# Mutating a minibinder against a DUF2097 protein

The target is a DUF2097 domain-containing protein from Methanobacteriaceae.

Target sequence: MEKILKMDCDEAISYVKDNVNDYDYLELSYNRVFTPGEVISVETDHLKGKDVCNVMIQVKGDTVRNTILIDLEEVKDDLIEMRHVPKDKEEGILIEIERCEI

Starting binder: SLFKRFRRDLFMAIGSDDPETIRKAVDAYRQLSPADFQKILEKLYYFFPAEQVDRKMAEIKSLAQ

Computed backbone of the complex, before any changes:
Amino acid sequence: MEKILKMDCDEAISYVKDNVNDYDYLELSYNRVFTPGEVISVETDHLKGKDVCNVMIQVKGDTVRNTILIDLEEVKDDLIEMRHVPKDKEEGILIEIERCEI
Amino acid sequence: SLFKRFRRDLFMAIGSDDPETIRKAVDAYRQLSPADFQKILEKLYYFFPAEQVDRKMAEIKSLAQ
Repeated sequence: MEKILKMDCDEAISYVKDNVNDYDYLELSYNRVFTPGEVISVETDHLKGKDVCNVMIQVKGDTVRNTILIDLEEVKDDLIEMRHVPKDKEEGILIEIERCEI
Repeated sequence: SLFKRFRRDLFMAIGSDDPETIRKAVDAYRQLSPADFQKILEKLYYFFPAEQVDRKMAEIKSLAQ
């Protein structure tokens, strides 16, 4: 059975920083964008007074192997849901995200 | 870190024909030590078909000359 966690947008970014590793499966849903794929890296930084959480994902597709770079801090108000499957597990973790901005 | 930035730039280039993306990858290749480049290259072969990696790396190396 898939585990379901509920958290706000800041907690969701912390979850990714703390729990998502290279080669894990991650699905990101923000606004009307759905990005499913294998994690290449999660890279955090603090640039010009702003926090950055860059997630690189190899997007799953029929014949095209695309790399997408997403700064989770930039889209955090649009985050709706994530699904995380650690590389050594068959069961995923569904993360339902409460909007941080009303 | 410079290593993480260079790794990102090389990864973004493998499936791209965008000139700016390629330019960043060329700059990253020029600045990476052989050991660091090899670490990135091994990871590229994990995520992409070897033929695709080989073709793009040949392009990047040629432009770095």

All structures and mutation effects here come from computation, not from experiments.

## Helix 3 and its neighbors

Trial 1 mutates the binder from K to T at position 43 and D to E at position 54, and predicted affinity falls. K43, on helix 3, forms a salt bridge with target D22 and a hydrogen bond to the target's I40 backbone. Short, neutral threonine is unlikely to do both, while D54 has no steady contact to lose. The variant has no reliable pose, so this explanation is an inference.

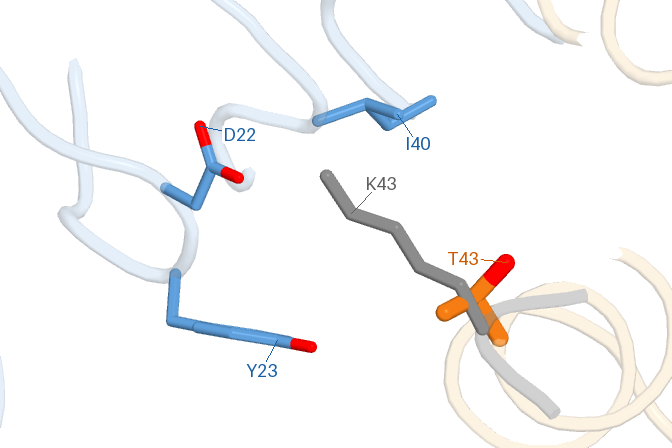
K to T at position 43 near target D22, Y23 and I40, with the old side chain gray, the new one orange and target residues blue. Dashes in these pictures mark polar contacts in a single prediction; the text follows the consensus of the predictions, so the two can differ.

In trial 2, K to R at position 4, R to Y at position 7 and F to M at position 47 are predicted to diminish binding sharply. No trustworthy complex emerges. The mutations disturb both the K4 and R7 contacts with target E43 and the packing of F47 against target Y23, E38, V39, I40 and Q58, so blame cannot be assigned.

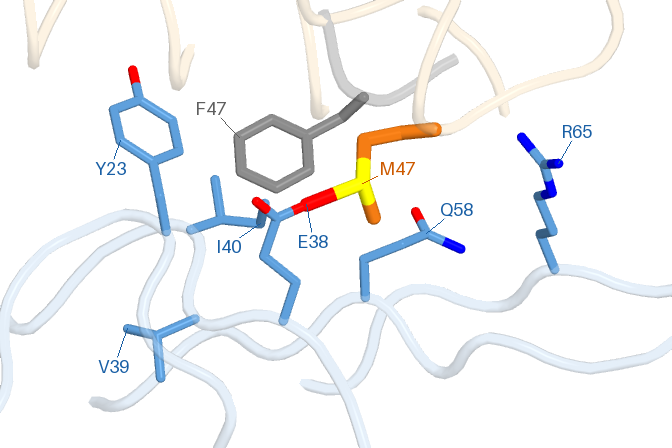
F to M at position 47, beside target Y23, I40 and Q58.

Trial 3 combines M to S at position 12, Y to W at position 46 and F to W at position 48. Predicted affinity falls, and the pose is uncertain. Serine shortens a side chain lying against target T67 and L69, while the tryptophans replace Y46, which hydrogen-bonds to target E38, and F48, which rests on target R65. Any of these could contribute.

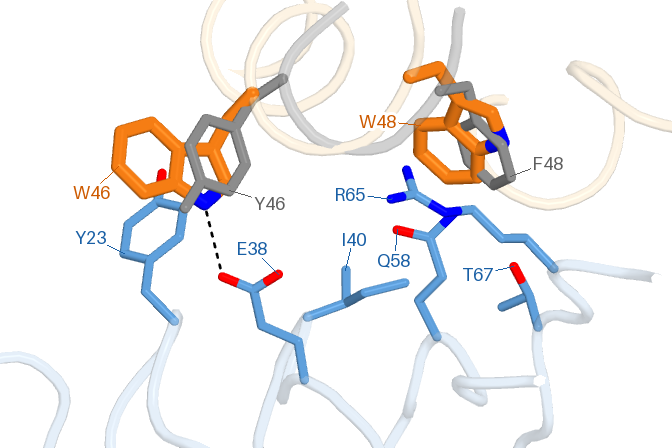
Y to W at position 46 and F to W at position 48, near target Y23, E38 and R65.

## Helix 1 against the target's strands

R to Q at position 7, in trial 4, is predicted to boost binding greatly and becomes the running best. R7's salt bridge with target E43 gives way to a glancing contact with target S41. Binder K4 gains a hydrogen bond to the target's V42 backbone, and K43 settles against target D22 and Y23, although some packing by binder M12, F47 and F48 disappears. With K4 and R8 already at target E43, another positive charge may be surplus, and the smaller glutamine may let the helices seat better.

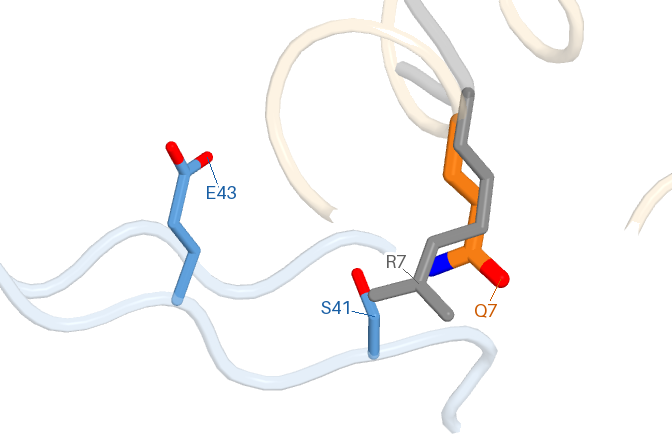
R to Q at position 7, with target S41 and E43.

Trial 5 tries F to W at position 11, and predicted affinity falls steeply. The larger ring keeps its packing on target I40 and M56 and adds packing and a hydrogen bond with target T67. Binder F48 picks up target D62, T63 and V64, but K43 loses packing on target D22 and I40, and the F47 backbone loses its hydrogen bond to target Q58. In this background, the added bulk may shift helix 3 unfavorably.

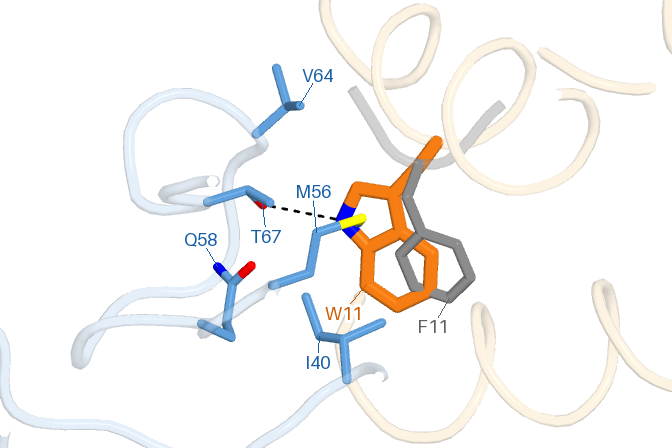
F to W at position 11, among target I40, M56 and T67.

Trial 6 takes F to W at position 11 together with L to M at position 44 and Q to Y at position 52. Predicted affinity rises, and all three carry forward. W11 covers target I40, M56 and T67, this time without the loss of K43's packing, though F47's backbone bond to target Q58 again goes. Y52 reaches target V64, as do binder I14 and F48. M44 has no steady target contact but might help accommodate the tryptophan. One or both companion mutations evidently change how W11 fares.

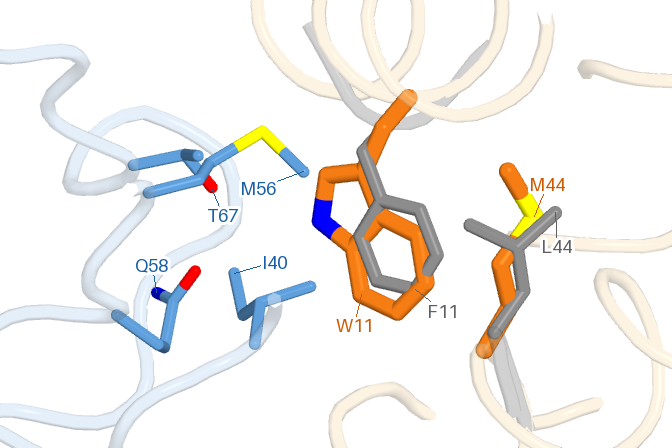
F to W at position 11 and L to M at position 44, near target I40, M56 and T67.

With W to F at position 11 and Y to R at position 46, trial 7 is predicted to diminish binding. F11 no longer reaches target T67. R46 still lies against target Y23 and replaces tyrosine's packing and hydrogen bond at target E38 with a salt bridge. The new charge pair does not carry the combination, though either mutation could cause the decline.

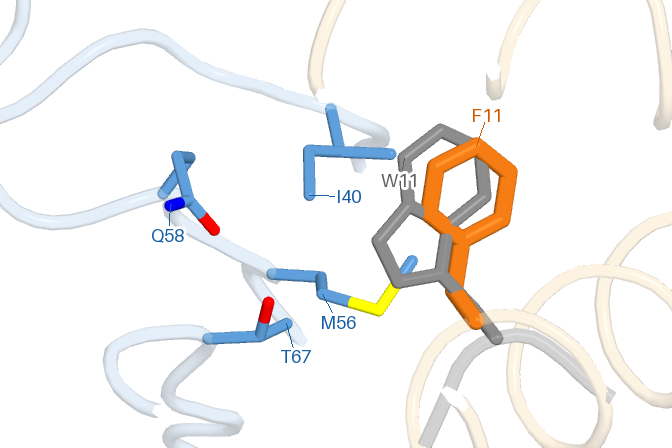
W to F at position 11, with target I40, M56 and T67.

## Helix 1, helix 4 and the loop at position 48

Trial 8, R to A at position 5, leaves predicted affinity essentially unchanged and is not kept. Both side chains only graze target E43, suggesting that this arginine contributes little.

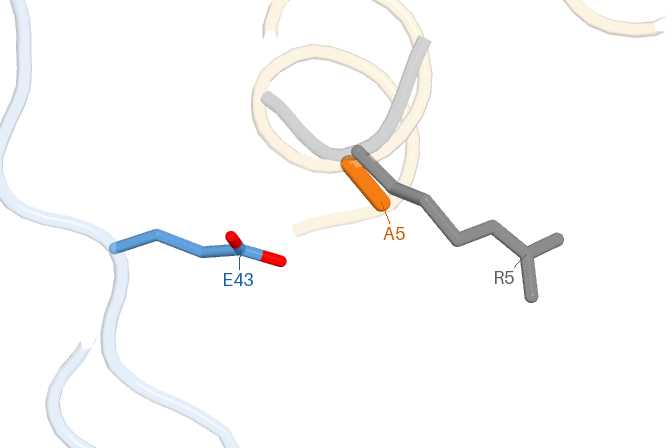
R to A at position 5, near target E43.

Predicted affinity holds about level in trial 9, K to R at position 56, so the running best stands. This helix 4 position keeps its charge and has no lasting target contact with either residue.

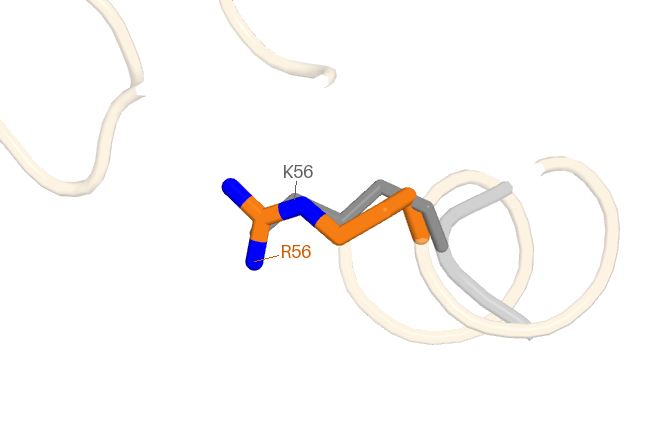
K to R at position 56, with no target residue close enough to draw.

Trial 10 makes W to L at position 11, F to N at position 48 and D to E at position 54, and predicted affinity falls. Leucine keeps target M56 but gives up I40 and T67. N48 merely brushes target Q58, whereas F48 packs on Q58 and V64, and position 54 stays out of contact. Reduced hydrophobic coverage is a plausible cause, but no mutation is isolated.

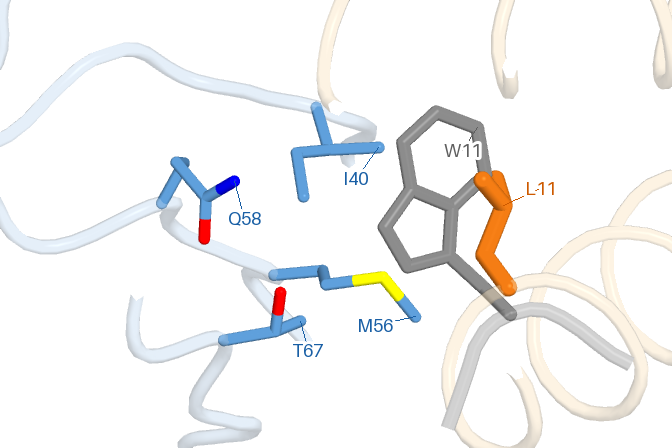
W to L at position 11, with target I40, M56 and T67.

In trial 11, F to R at position 47 and F to Y at position 48 are predicted to diminish binding severely. No dependable pose results. Arginine brings a charge to a site where a nonpolar ring lies against target Y23 and I40, which looks more disruptive than the hydroxyl added at 48.

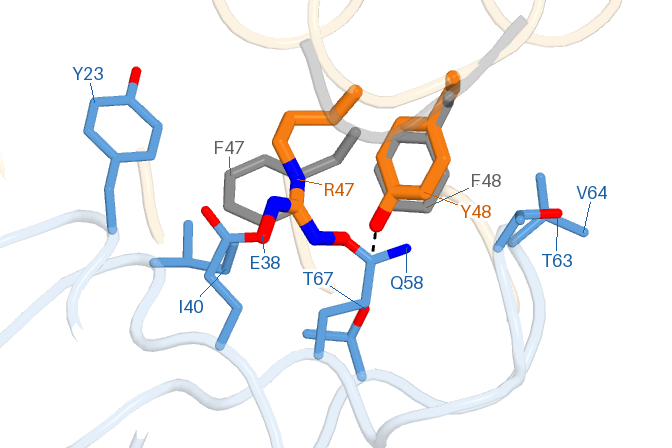
F to R at position 47 and F to Y at position 48, near target Y23, I40, Q58 and V64.

Predicted affinity rises in trial 12, which pairs R to A at position 5 with F to S at position 48 and becomes the running best. Since A5 alone changes little, serine is the likely source. It only skims target Q58, giving up the ring's packing on Q58 and V64. Binder W11 also loses target T67 and I14 loses its packing on target V64, while M12 gains target M56. These contacts do not readily explain the gain, though a small residue may ease the loop's fit.

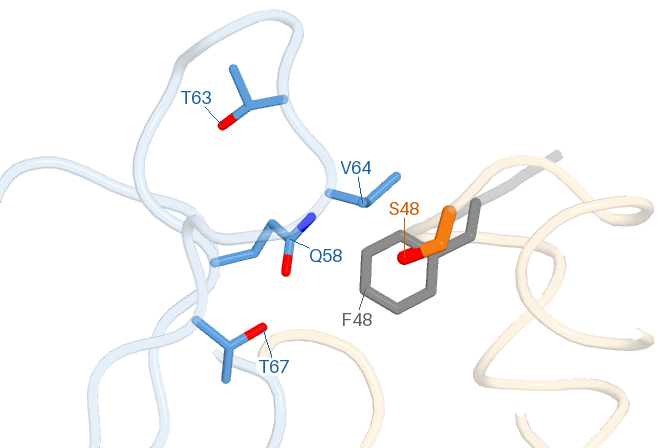
F to S at position 48, near target Q58 and V64.

## The helix faces at target D22, Y23, E38 and E43

Trial 13 introduces A to V at position 5 and K to E at position 43, and predicted affinity falls sharply. The pose becomes unreliable. Position 5 is peripheral, so the likelier cause is glutamate facing target D22, turning a salt bridge into a repulsion.

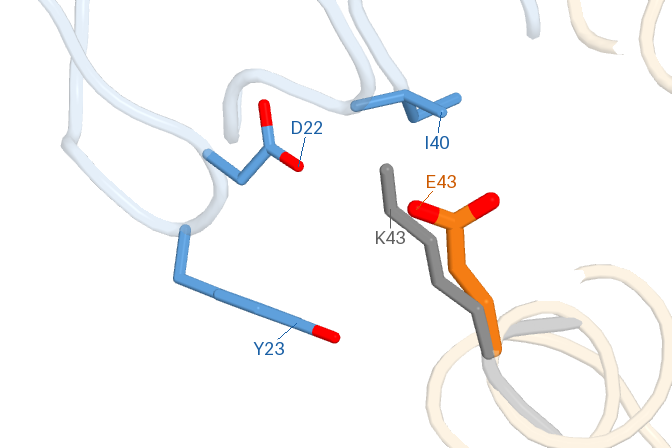
K to E at position 43, overlaid on the earlier pose with target D22, Y23 and I40.

Y to F at position 46, alone in trial 14, is predicted to diminish binding greatly, leaving no credible pose. Only the hydroxyl is removed, which suggests that its hydrogen bond to target E38 matters beyond the ring's packing on target Y23 and E38.

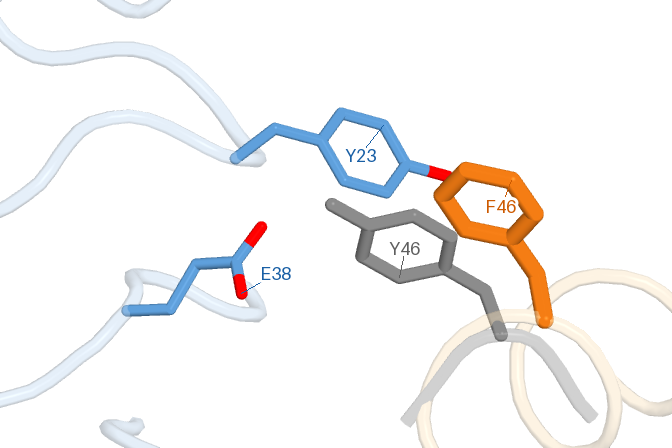
Y to F at position 46, overlaid on the earlier pose with target Y23 and E38.

Predicted affinity falls steeply in trial 15, F to L at position 47. The complex cannot be placed with confidence. Leucine is still hydrophobic but probably cannot span target Y23, E38, I40 and Q58 as the flat ring does.

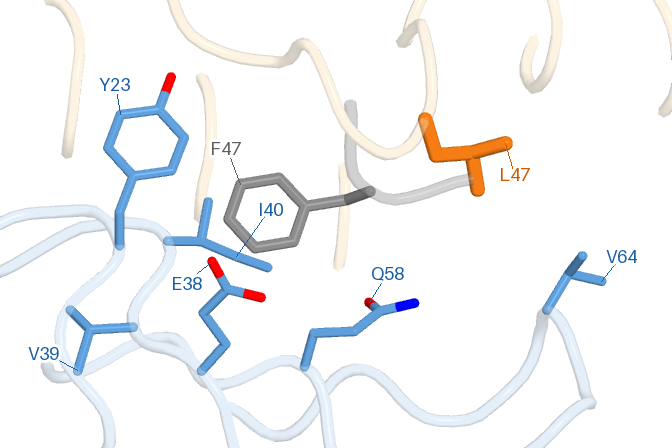
F to L at position 47, overlaid on the earlier pose with target Y23, I40 and Q58.

Trial 16 brings G to R at position 15, Y to G at position 46 and F to N at position 47, and predicted affinity falls a long way. There is no convincing pose. Both helix 3 rings vanish, and a positive side chain appears where G15's backbone hydrogen-bonds to target R65, itself positive.

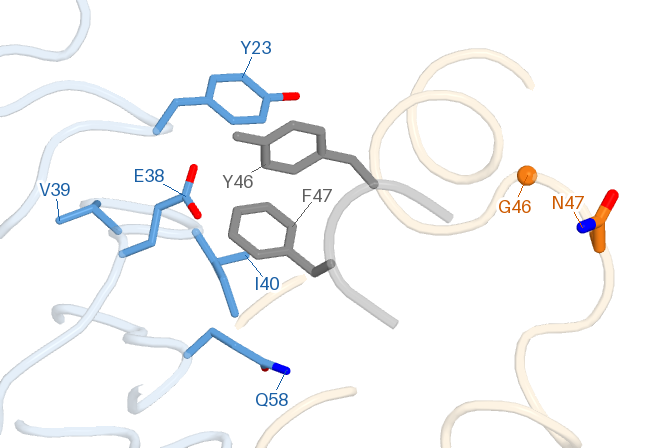
Y to G at position 46 and F to N at position 47, overlaid on the earlier pose with target Y23, E38 and I40.

In trial 17, Q to R at position 7 and R to L at position 8 are predicted to diminish binding heavily, with an uncertain pose. Q7, which now hydrogen-bonds to target S41, reverts to the residue disfavored in trial 4. Leucine might retain R8's packing on target L69 but cannot form its salt bridge with target E43.

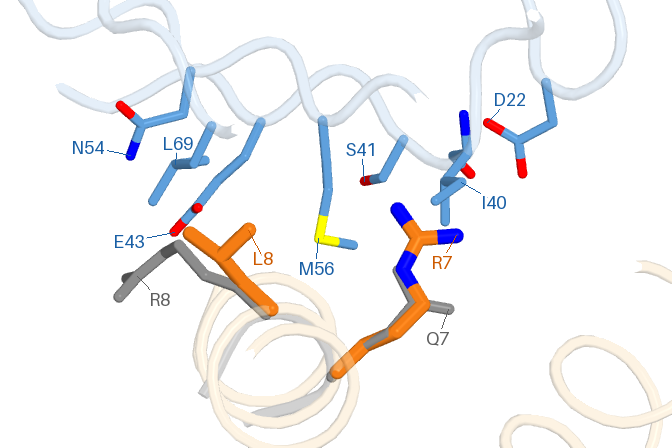
Q to R at position 7 and R to L at position 8, overlaid on the earlier pose with target S41, E43 and L69.

Trial 18 combines I to W at position 14, K to M at position 43 and Y to V at position 46. Predicted affinity falls sharply, and no firm pose is found. Methionine and valine cannot supply the polar bonds to target D22, the I40 backbone and E38. The effect of extra bulk at position 14, near target V64, cannot be separated.

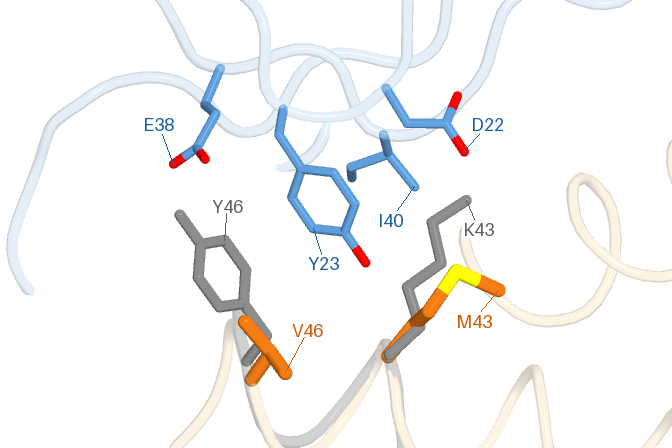
K to M at position 43 and Y to V at position 46, overlaid on the earlier pose with target D22, Y23 and E38.

## What this target wants from a binder

The overall best comes from trial 12 and carries A5, Q7, W11, M44, S48 and Y52. Its modelled interface is confident, and its predicted affinity is far above the start.

Final binder: SLFKAFQRDLWMAIGSDDPETIRKAVDAYRQLSPADFQKILEKMYYFSPAEYVDRKMAEIKSLAQ

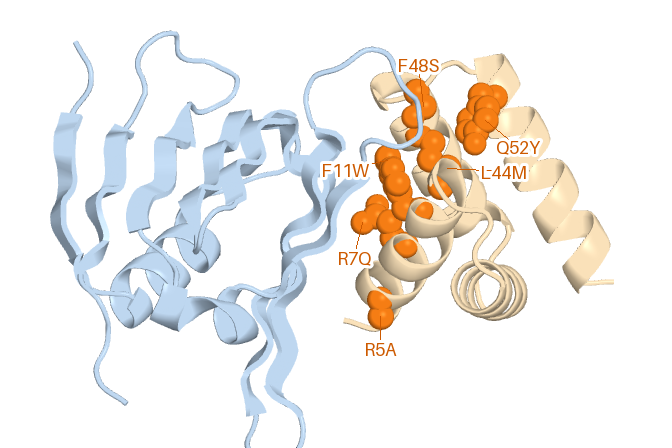
The final complex, with the target pale blue, the binder pale orange and side chains that differ from the start as orange spheres.

On helix 3, the predictions favor lysine at 43 for target D22 and the I40 backbone, tyrosine at 46 with its hydroxyl on target E38, and phenylalanine at 47 across target Y23, I40 and Q58. Single mutations support the last two directly, while the case for K43 rests on combinations.

On helix 1, they favor neutral glutamine at 7 beside target S41, with K4 and R8 retained at target E43. Hydrophobic W11 and M12 cover target I40, M56 and L69, but tryptophan is favored only in the company of M44 and Y52. At the edges, the model places binder G15 and D17 against target R65, and P49 and Y52 against target V64. Small serine suits position 48, and positions 5 and 56 tolerate the single mutations tried.

The predictions argue against removing the Y46 hydroxyl, replacing the F47 ring, putting an acid opposite target D22, or assuming that every added salt bridge or larger ring helps.